The starting design was a 68-residue minibinder that lay against a retropepsin-like aspartic protease from Enterobacteriaceae, mainly along its third helix. All structures and binding outcomes here were computed, not measured.

Target sequence: MAENWLISSALGNEMAINLPIYFMNDSGELSTTPQPKAVPVIAVTFAAADKDNHYHMPSPEKHQSVMVLIDTGATACYIDNNFADELELPVTREIQVQGGTSTINSTSRRAIMSLTLDGRLFSQEFHATPLVDNGRHFKAILGMEFLQHCTFTLDYKNNKFELLFNS

Starting design: MKLKKFASDDEGVRYLLKEAAKVAKERGNEEAMKAVERLSAMYERGGDKKAIMYRLYVLIDTLELLAQ

Predicted structure:
Amino acid sequence: MAENWLISSALGNEMAINLPIYFMNDSGELSTTPQPKAVPVIAVTFAAADKDNHYHMPSPEKHQSVMVLIDTGATACYIDNNFADELELPVTREIQVQGGTSTINSTSRRAIMSLTLDGRLFSQEFHATPLVDNGRHFKAILGMEFLQHCTFTLDYKNNKFELLFNS
Amino acid sequence: MKLKKFASDDEGVRYLLKEAAKVAKERGNEEAMKAVERLSAMYERGGDKKAIMYRLYVLIDTLELLAQ
């Protein structure tokens, strides 16, 4: 299983970066403040690695910015299977994932994530699963495999919601 | 934003810096404006032009996503 890692940037002396949190309701609508039944999401740009630069740079021909769920209840990270196919994300291995009432055969995929507006890059493995076909408005889920690199504050009492990525 | 063909990487970086600054200013997004300034400084120091162009595309795409 390939490791997940921060890709160095020419500006790369920042110790932590703030990943702005938005709140997404059941209809996919975003707010900057918490809403009833809304879930915390962040904006991430996904791309496959450039074929000529394995794990160093994303492919410029196919990239897409989408909303991604922060989910402390997941161990792995997940990505919508059709979205992964659209981006032509390389397969790392064959897997089985929970698909509603049964397991399904799928793949693990490697993506380069751009985590901030200045494009800090991180290579991460994702389990492909039918998120959108199952009614989700986000295209990926960041589980504990990614969140272990973060300080995540979800404090409704003090209105403090922060995701700080530590390299 | 869709990829554009440029005659050179220098042309591409300069074009995208201008477009990103325009969009960031139109949206009043302070973090985006600071990001454009950092990428401009990286370009002036001779940074990796293709990496800078990609990060500018990411910046513009993210601002468009958030405006939806």

Along helix 3, the binder's Y54, Y57 and D61 gathered around the target's H63. Further along, V58, L65 and L66 rested on target strands, while L59 and T62 met the target's L117 loop. Helix 2 approached that loop too, and the binder's L3 reached target P60 and E61. Each variant was built on the working design, the best one so far, and compared with it.

## A35→P and R38→N

In helix 2, A35 lay against target L117 and D118, while R38 touched L11 and formed a salt bridge with D118. The model suggested that the pair lowered affinity, and it could not place the binder reliably. Proline tends to disrupt helices and asparagine cannot form a salt bridge, so either may have contributed. Neither was kept.

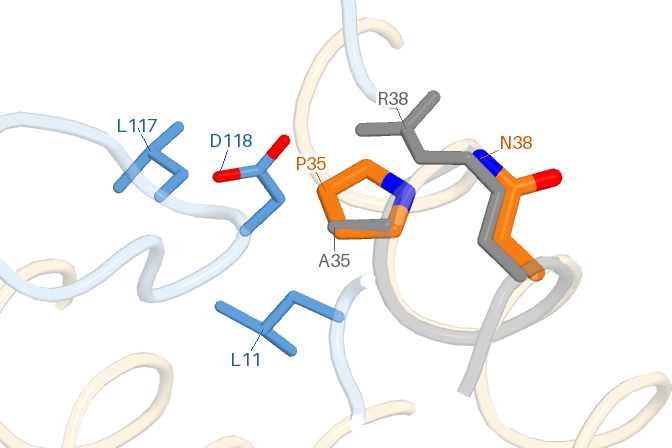
A35→P and R38→N near target L11, L117 and D118, with old side chains gray, new ones orange and target residues blue. In every panel, a dashed line is a polar contact in that particular model; the discussion ignores those that don't recur across predictions.

## L3→A and D61→N

L3 rested on target P60 and E61, and D61 hydrogen-bonded to target H63. For this binder, the pair was predicted to help binding, and both mutations entered the working design. A3 still touched target E61, and N61 kept the hydrogen bond. Shedding a negative charge while staying polar may have helped, though neither change was tested alone.

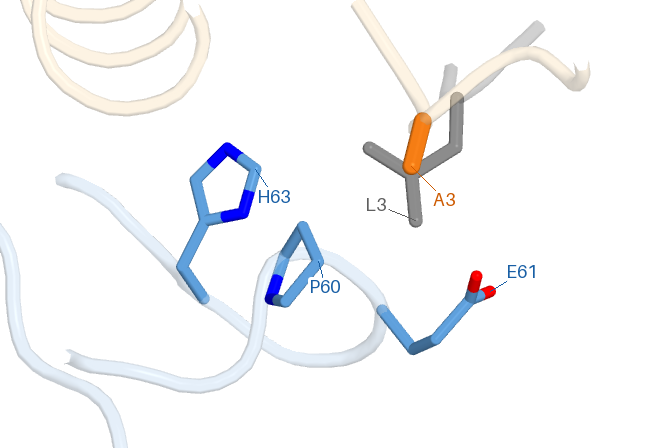
L3→A beside target P60, E61 and H63.

## L59→E

L59, in helix 3, only grazed target L117. The predicted affinity with glutamate trailed far behind that of the working design, and no reliable binding arrangement emerged. A charge is probably costly beside this hydrophobic leucine, or in the binder's own packing. L59 stayed.

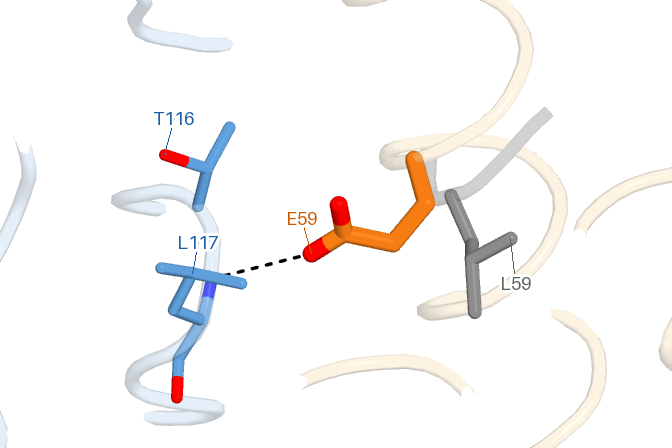
L59→E near target T116 and L117.

## A3→W and L66→V

A3 touched target E61, while L66, near the end of helix 3, lay on target Y22 and M67. Here's what the pair did in the model: it left affinity about unchanged. W3 spread over target P60, E61 and H63, while V66 reached only Y22. A gain may have offset a loss, or neither mattered much. The variant was set aside.

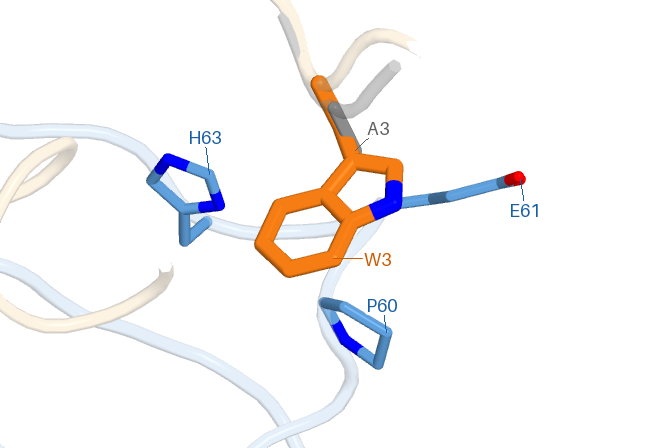
A3→W beside target P60, E61 and H63.

## R38→Y

By now R38 made only glancing contact with target L11 and D118. The model suggested that tyrosine lowered affinity. The ring brushed target S9, A10 and L11 but no longer met D118. Both variants lacking R38 had fared worse, so a positive charge near that aspartate may be useful even without a steady salt bridge. Arginine remained.

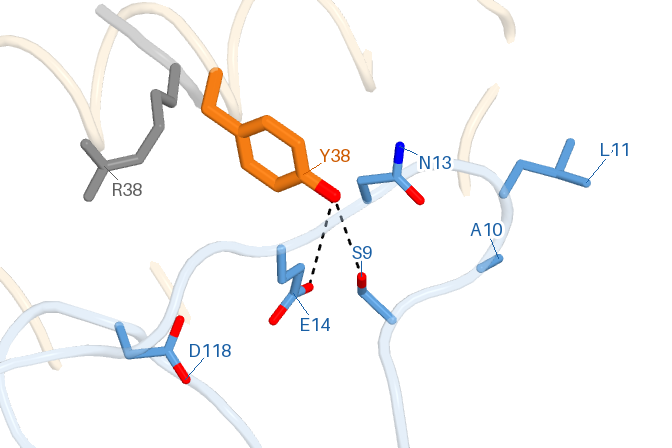
R38→Y near target S9, A10, L11 and D118.

## A3→Y and L65→A

A3 touched target E61, and L65 covered the target strand residues S65, V66 and M67. Together, the mutations were predicted to hinder binding and were dropped. Y3 added contact with target P60, but A65 reached only S65. Uncovering the hydrophobic valine and methionine is a plausible cause, although the tyrosine may share the blame.

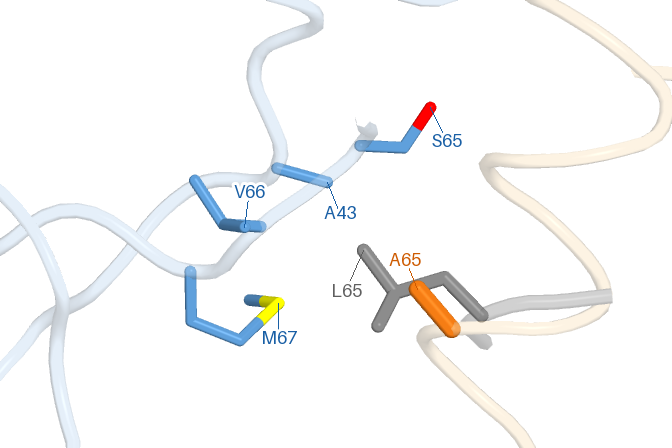
L65→A against target A43, S65, V66 and M67.

## A3→P and L66→I

A3 again started on target E61, and L66 on target Y22 and M67. The pair's predicted affinity exceeded that of the working design, and both were carried forward. P3 touched target E61 and H63, I66 kept only Y22, and the binder's N61 lost its hydrogen bond to H63. These contacts do not readily explain the gain, though proline may have steadied the binder's loop.

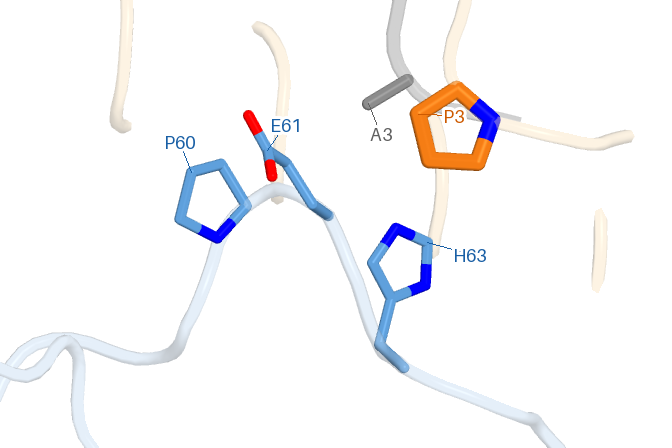
A3→P beside target P60, E61 and H63.

## A51→F and R55→H

In helix 3, A51 skimmed target M57, while R55 hydrogen-bonded to target S8 and lay against G119. In the model, these mutations left affinity roughly where it was. F51 reached target A10, M57 and L121, and H55 touched G119 and L121 and hydrogen-bonded to the G119 backbone. The broader contact brought no evident benefit, and the working design stood.

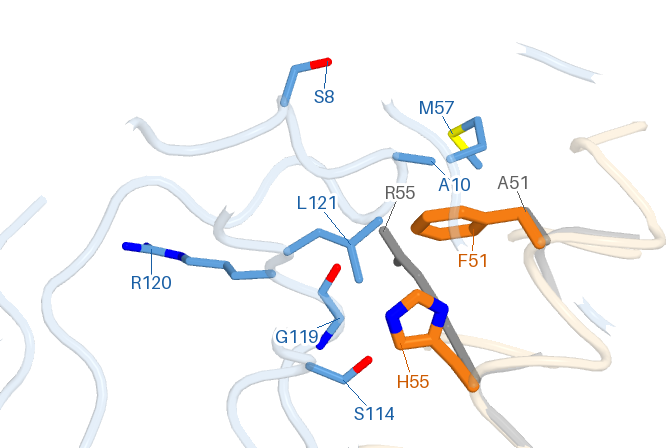
R55→H and A51→F among target S8, A10, M57, G119 and L121.

## A32→M and N61→L

A32, in helix 2, lightly touched target L117, as N61 did target H63 and S65. The model suggested a large drop in affinity, and the variant was discarded. M32 settled on target L117 and L61 on H63, but the binder shifted: its E31 left L117, Y54 left P58 and Y57 left H63. One or both hydrophobic replacements probably made local contact at the expense of the overall fit.

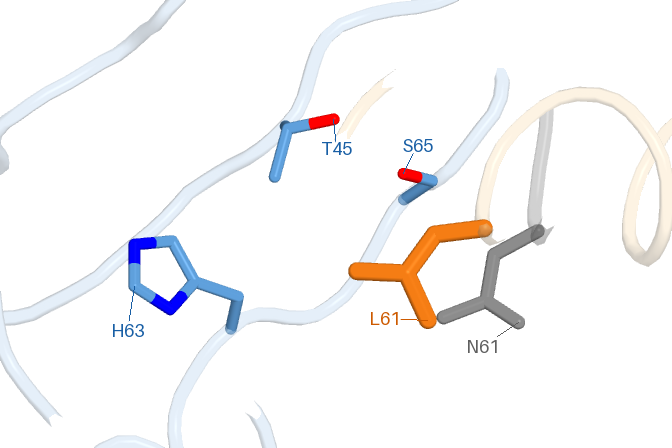
N61→L near target T45, H63 and S65.

## E31→G and Y54→F

E31, in helix 2, leaned on target L117, and Y54 on target P58 and H63. This pair was predicted to hinder binding and was not kept. G31 made no lasting contact, although F54 added target T45, A47 and L121, and the binder's R55 gained L11. Glycine may have loosened the helix, or the tyrosine hydroxyl may have mattered; this variant could not separate the two.

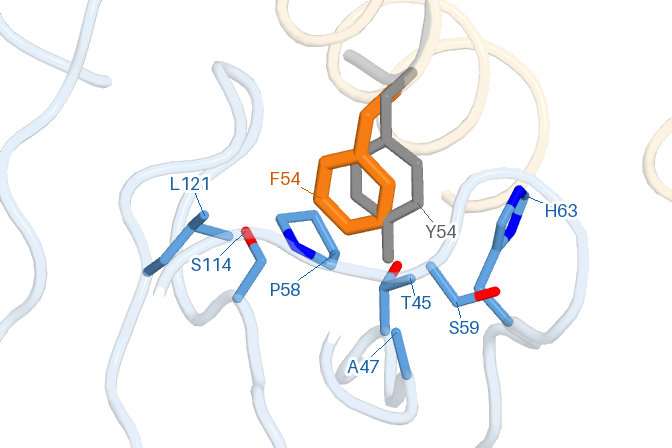
Y54→F among target T45, A47, P58, H63 and L121.

## R55→V

R55 hydrogen-bonded to target S8 and rested on G119. Predicted affinity with valine fell below that of the working design, so arginine stayed. V55 still touched target G119 but made no hydrogen bond, and new contacts from the binder's P3 to target P60 and Y54 to L121 did not compensate. Since histidine had been tolerated alongside A51→F, this position probably favors a hydrogen-bonding side chain.

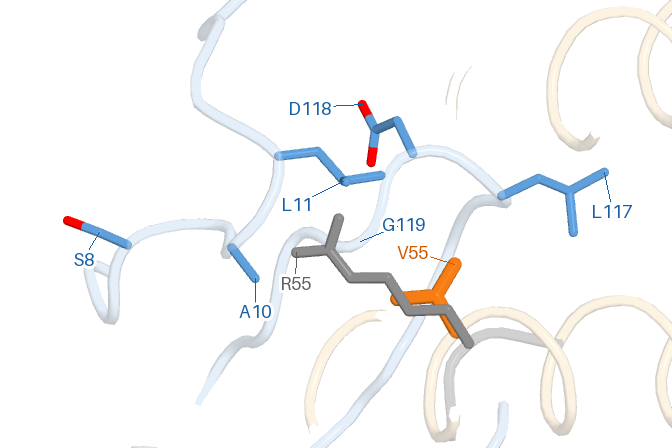
R55→V near target S8, D118 and G119.

## L59→I

L59 lay against target L117. Here's what isoleucine did in the model: it raised affinity, and it joined the working design. I59 held the same contact, while the binder's Y54 gained one with target T45. Unlike glutamate, isoleucine kept the site hydrophobic, and its different branching may have seated the helix better.

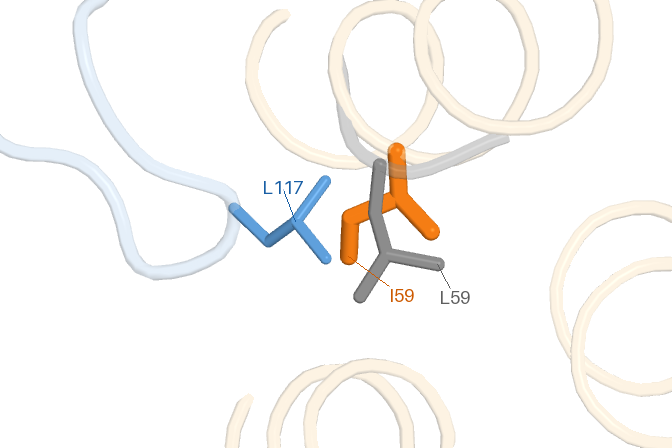
L59→I beside target L117.

## M33→I

M33, in helix 2, had no consistent contact with the target. The model suggested that isoleucine left affinity about where it was. I33 made no regular contact either, as might be expected for a hydrophobic swap away from the interface. Methionine was retained.

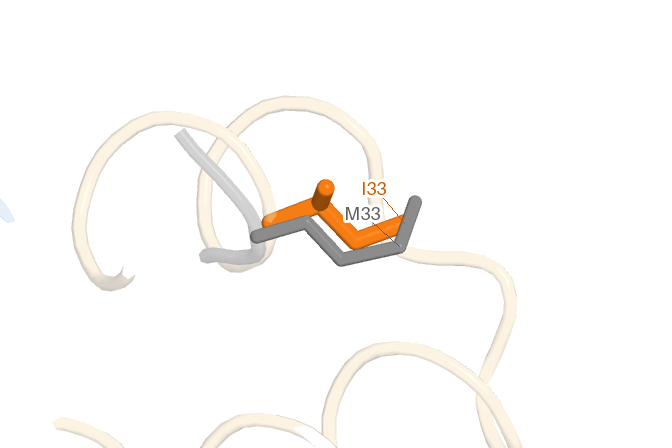
M33→I, with no target residue close enough to be drawn.

## A32→T and K50→L

A32 grazed target L117, and K50, in helix 3, lay on target P60. For this binder, the pair was predicted to hinder binding severely and was dropped. T32 pressed on target L117 and the binder's Y54 gained A47 and L121, but L50 lost touch with the target. Losing the lysine near acidic target E61 may have hurt. Both variants that enlarged A32 had also done badly, hinting at limited room, though each carried a second mutation.

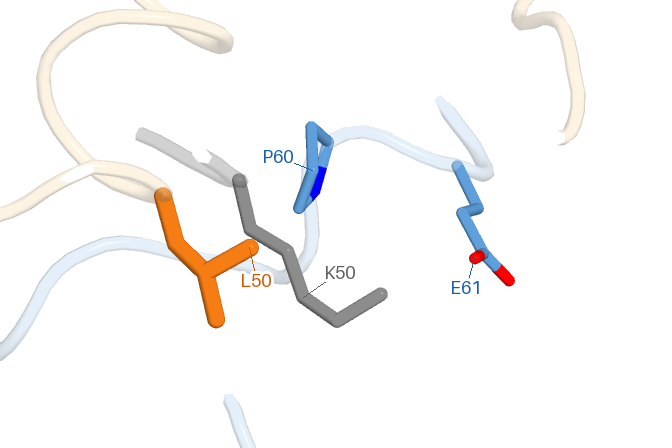
K50→L near target P60 and E61.

## P3→Y and I66→Q

P3 touched target E61 and H63, and I66 rested on target Y22. The pair's predicted affinity trailed that of the working design, which stayed unchanged. Y3 traded target H63 for P60, Q66 remained on Y22, and the binder's Y54 picked up M57. A more flexible loop or a polar side chain against the target's aromatic ring could each explain the decline.

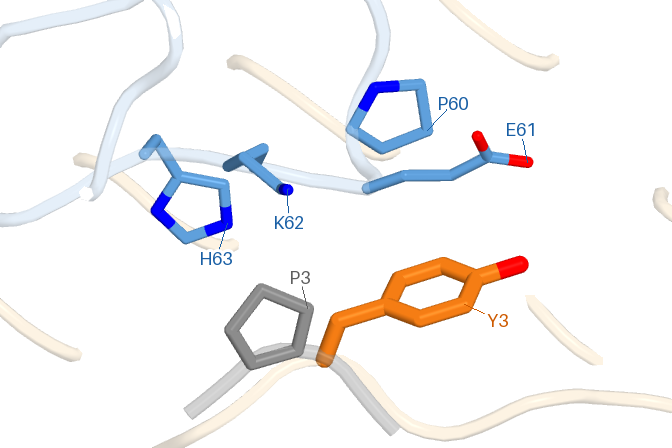
P3→Y beside target P60, E61, K62 and H63.

## S8→T and L39→F

Neither the binder's S8, in a loop, nor L39, in helix 2, made steady contact with the target. In the model, the pair raised affinity, and both were adopted. T8 stayed clear of the interface, F39 brushed target L117, D118 and G119, and the binder's Y54 gained A47. The ring may have filled space beside the target loop, but its contacts were light and a contribution from T8 cannot be excluded.

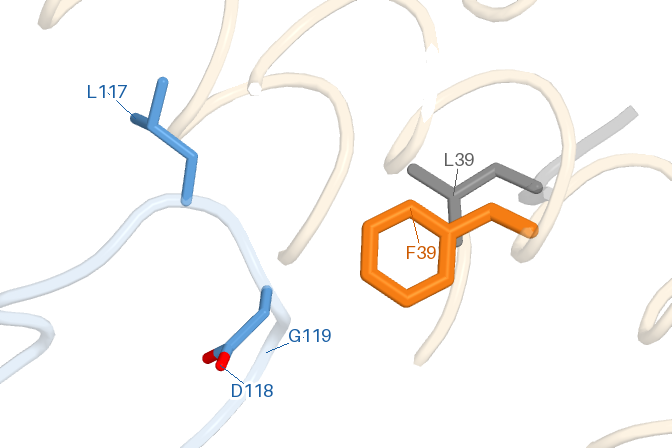
L39→F near target L117, D118 and G119.

## M53→F and Y57→R

In helix 3, M53 lay on target P60, and Y57 on both P60 and H63. The model suggested that the pair sharply lowered affinity, and neither was kept. F53 made no lasting contact and R57 held only target H63. The binder's K50 also left P60, and P3 left E61 and H63. The grip on this target loop seems to have come undone as a unit.

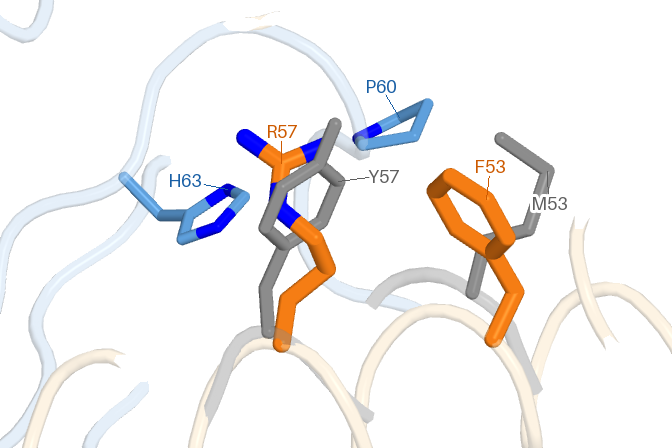
Y57→R and M53→F near target P60 and H63.

## Y54→L

Y54 now touched target T45, A47, P58, P60 and H63 and hydrogen-bonded to S114. Leucine was predicted to hinder binding greatly, so tyrosine stayed. L54 kept target P58, P60 and H63 but lost T45, A47 and the hydrogen bond. It was probably too short to bridge the loop and the neighboring strands as tyrosine had.

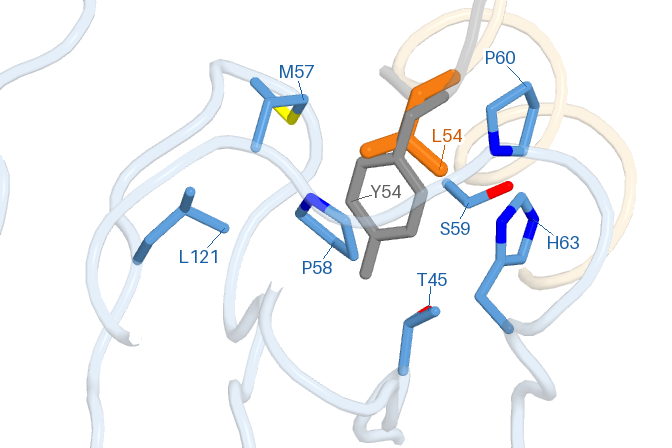
Y54→L among target T45, P58, P60 and H63.

## What this target wants

The best design came from the S8→T and L39→F variant, and also carried proline at 3, L59→I, D61→N and L66→I. It was predicted to bind far better than the start, with a confidently modelled interface.

Final design: MKPKKFATDDEGVRYLLKEAAKVAKERGNEEAMKAVERFSAMYERGGDKKAIMYRLYVIINTLELIAQ

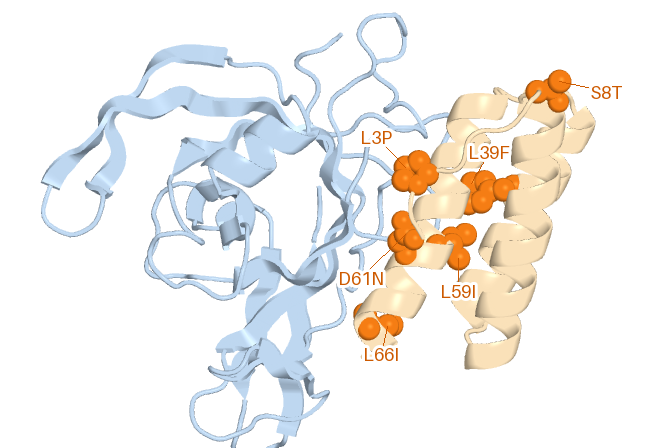
The whole final complex, with the target pale blue, the binder pale orange and side chains that differ from the start as orange spheres.

The predictions favor a helix anchored by tyrosine at binder position 54, spanning the target's P58–H63 loop and the strand residues T45, A47 and S114. Around it, they favor keeping K50, M53 and Y57 against target P60, with proline at 3 beside E61 and H63. Binder position 55 appears to need a hydrogen-bond donor near target G119, and 38 a positive charge near D118.

The rest of the helix suits mostly nonpolar contacts: V58 on target T45 and S114, I59 and T62 on L117, L65 across A43 and S65–M67, and I66 on Y22.

The clearest things to avoid, according to single mutations in the model, are a negative charge at 59, leucine at 54, valine at 55 and tyrosine at 38. Paired mutations also argue, less firmly, against proline at 35, enlarging A32, shrinking L65, or making 61 hydrophobic. Added contact alone was a poor guide, and the predictions favor preserving the hold on the target's P58–H63 loop.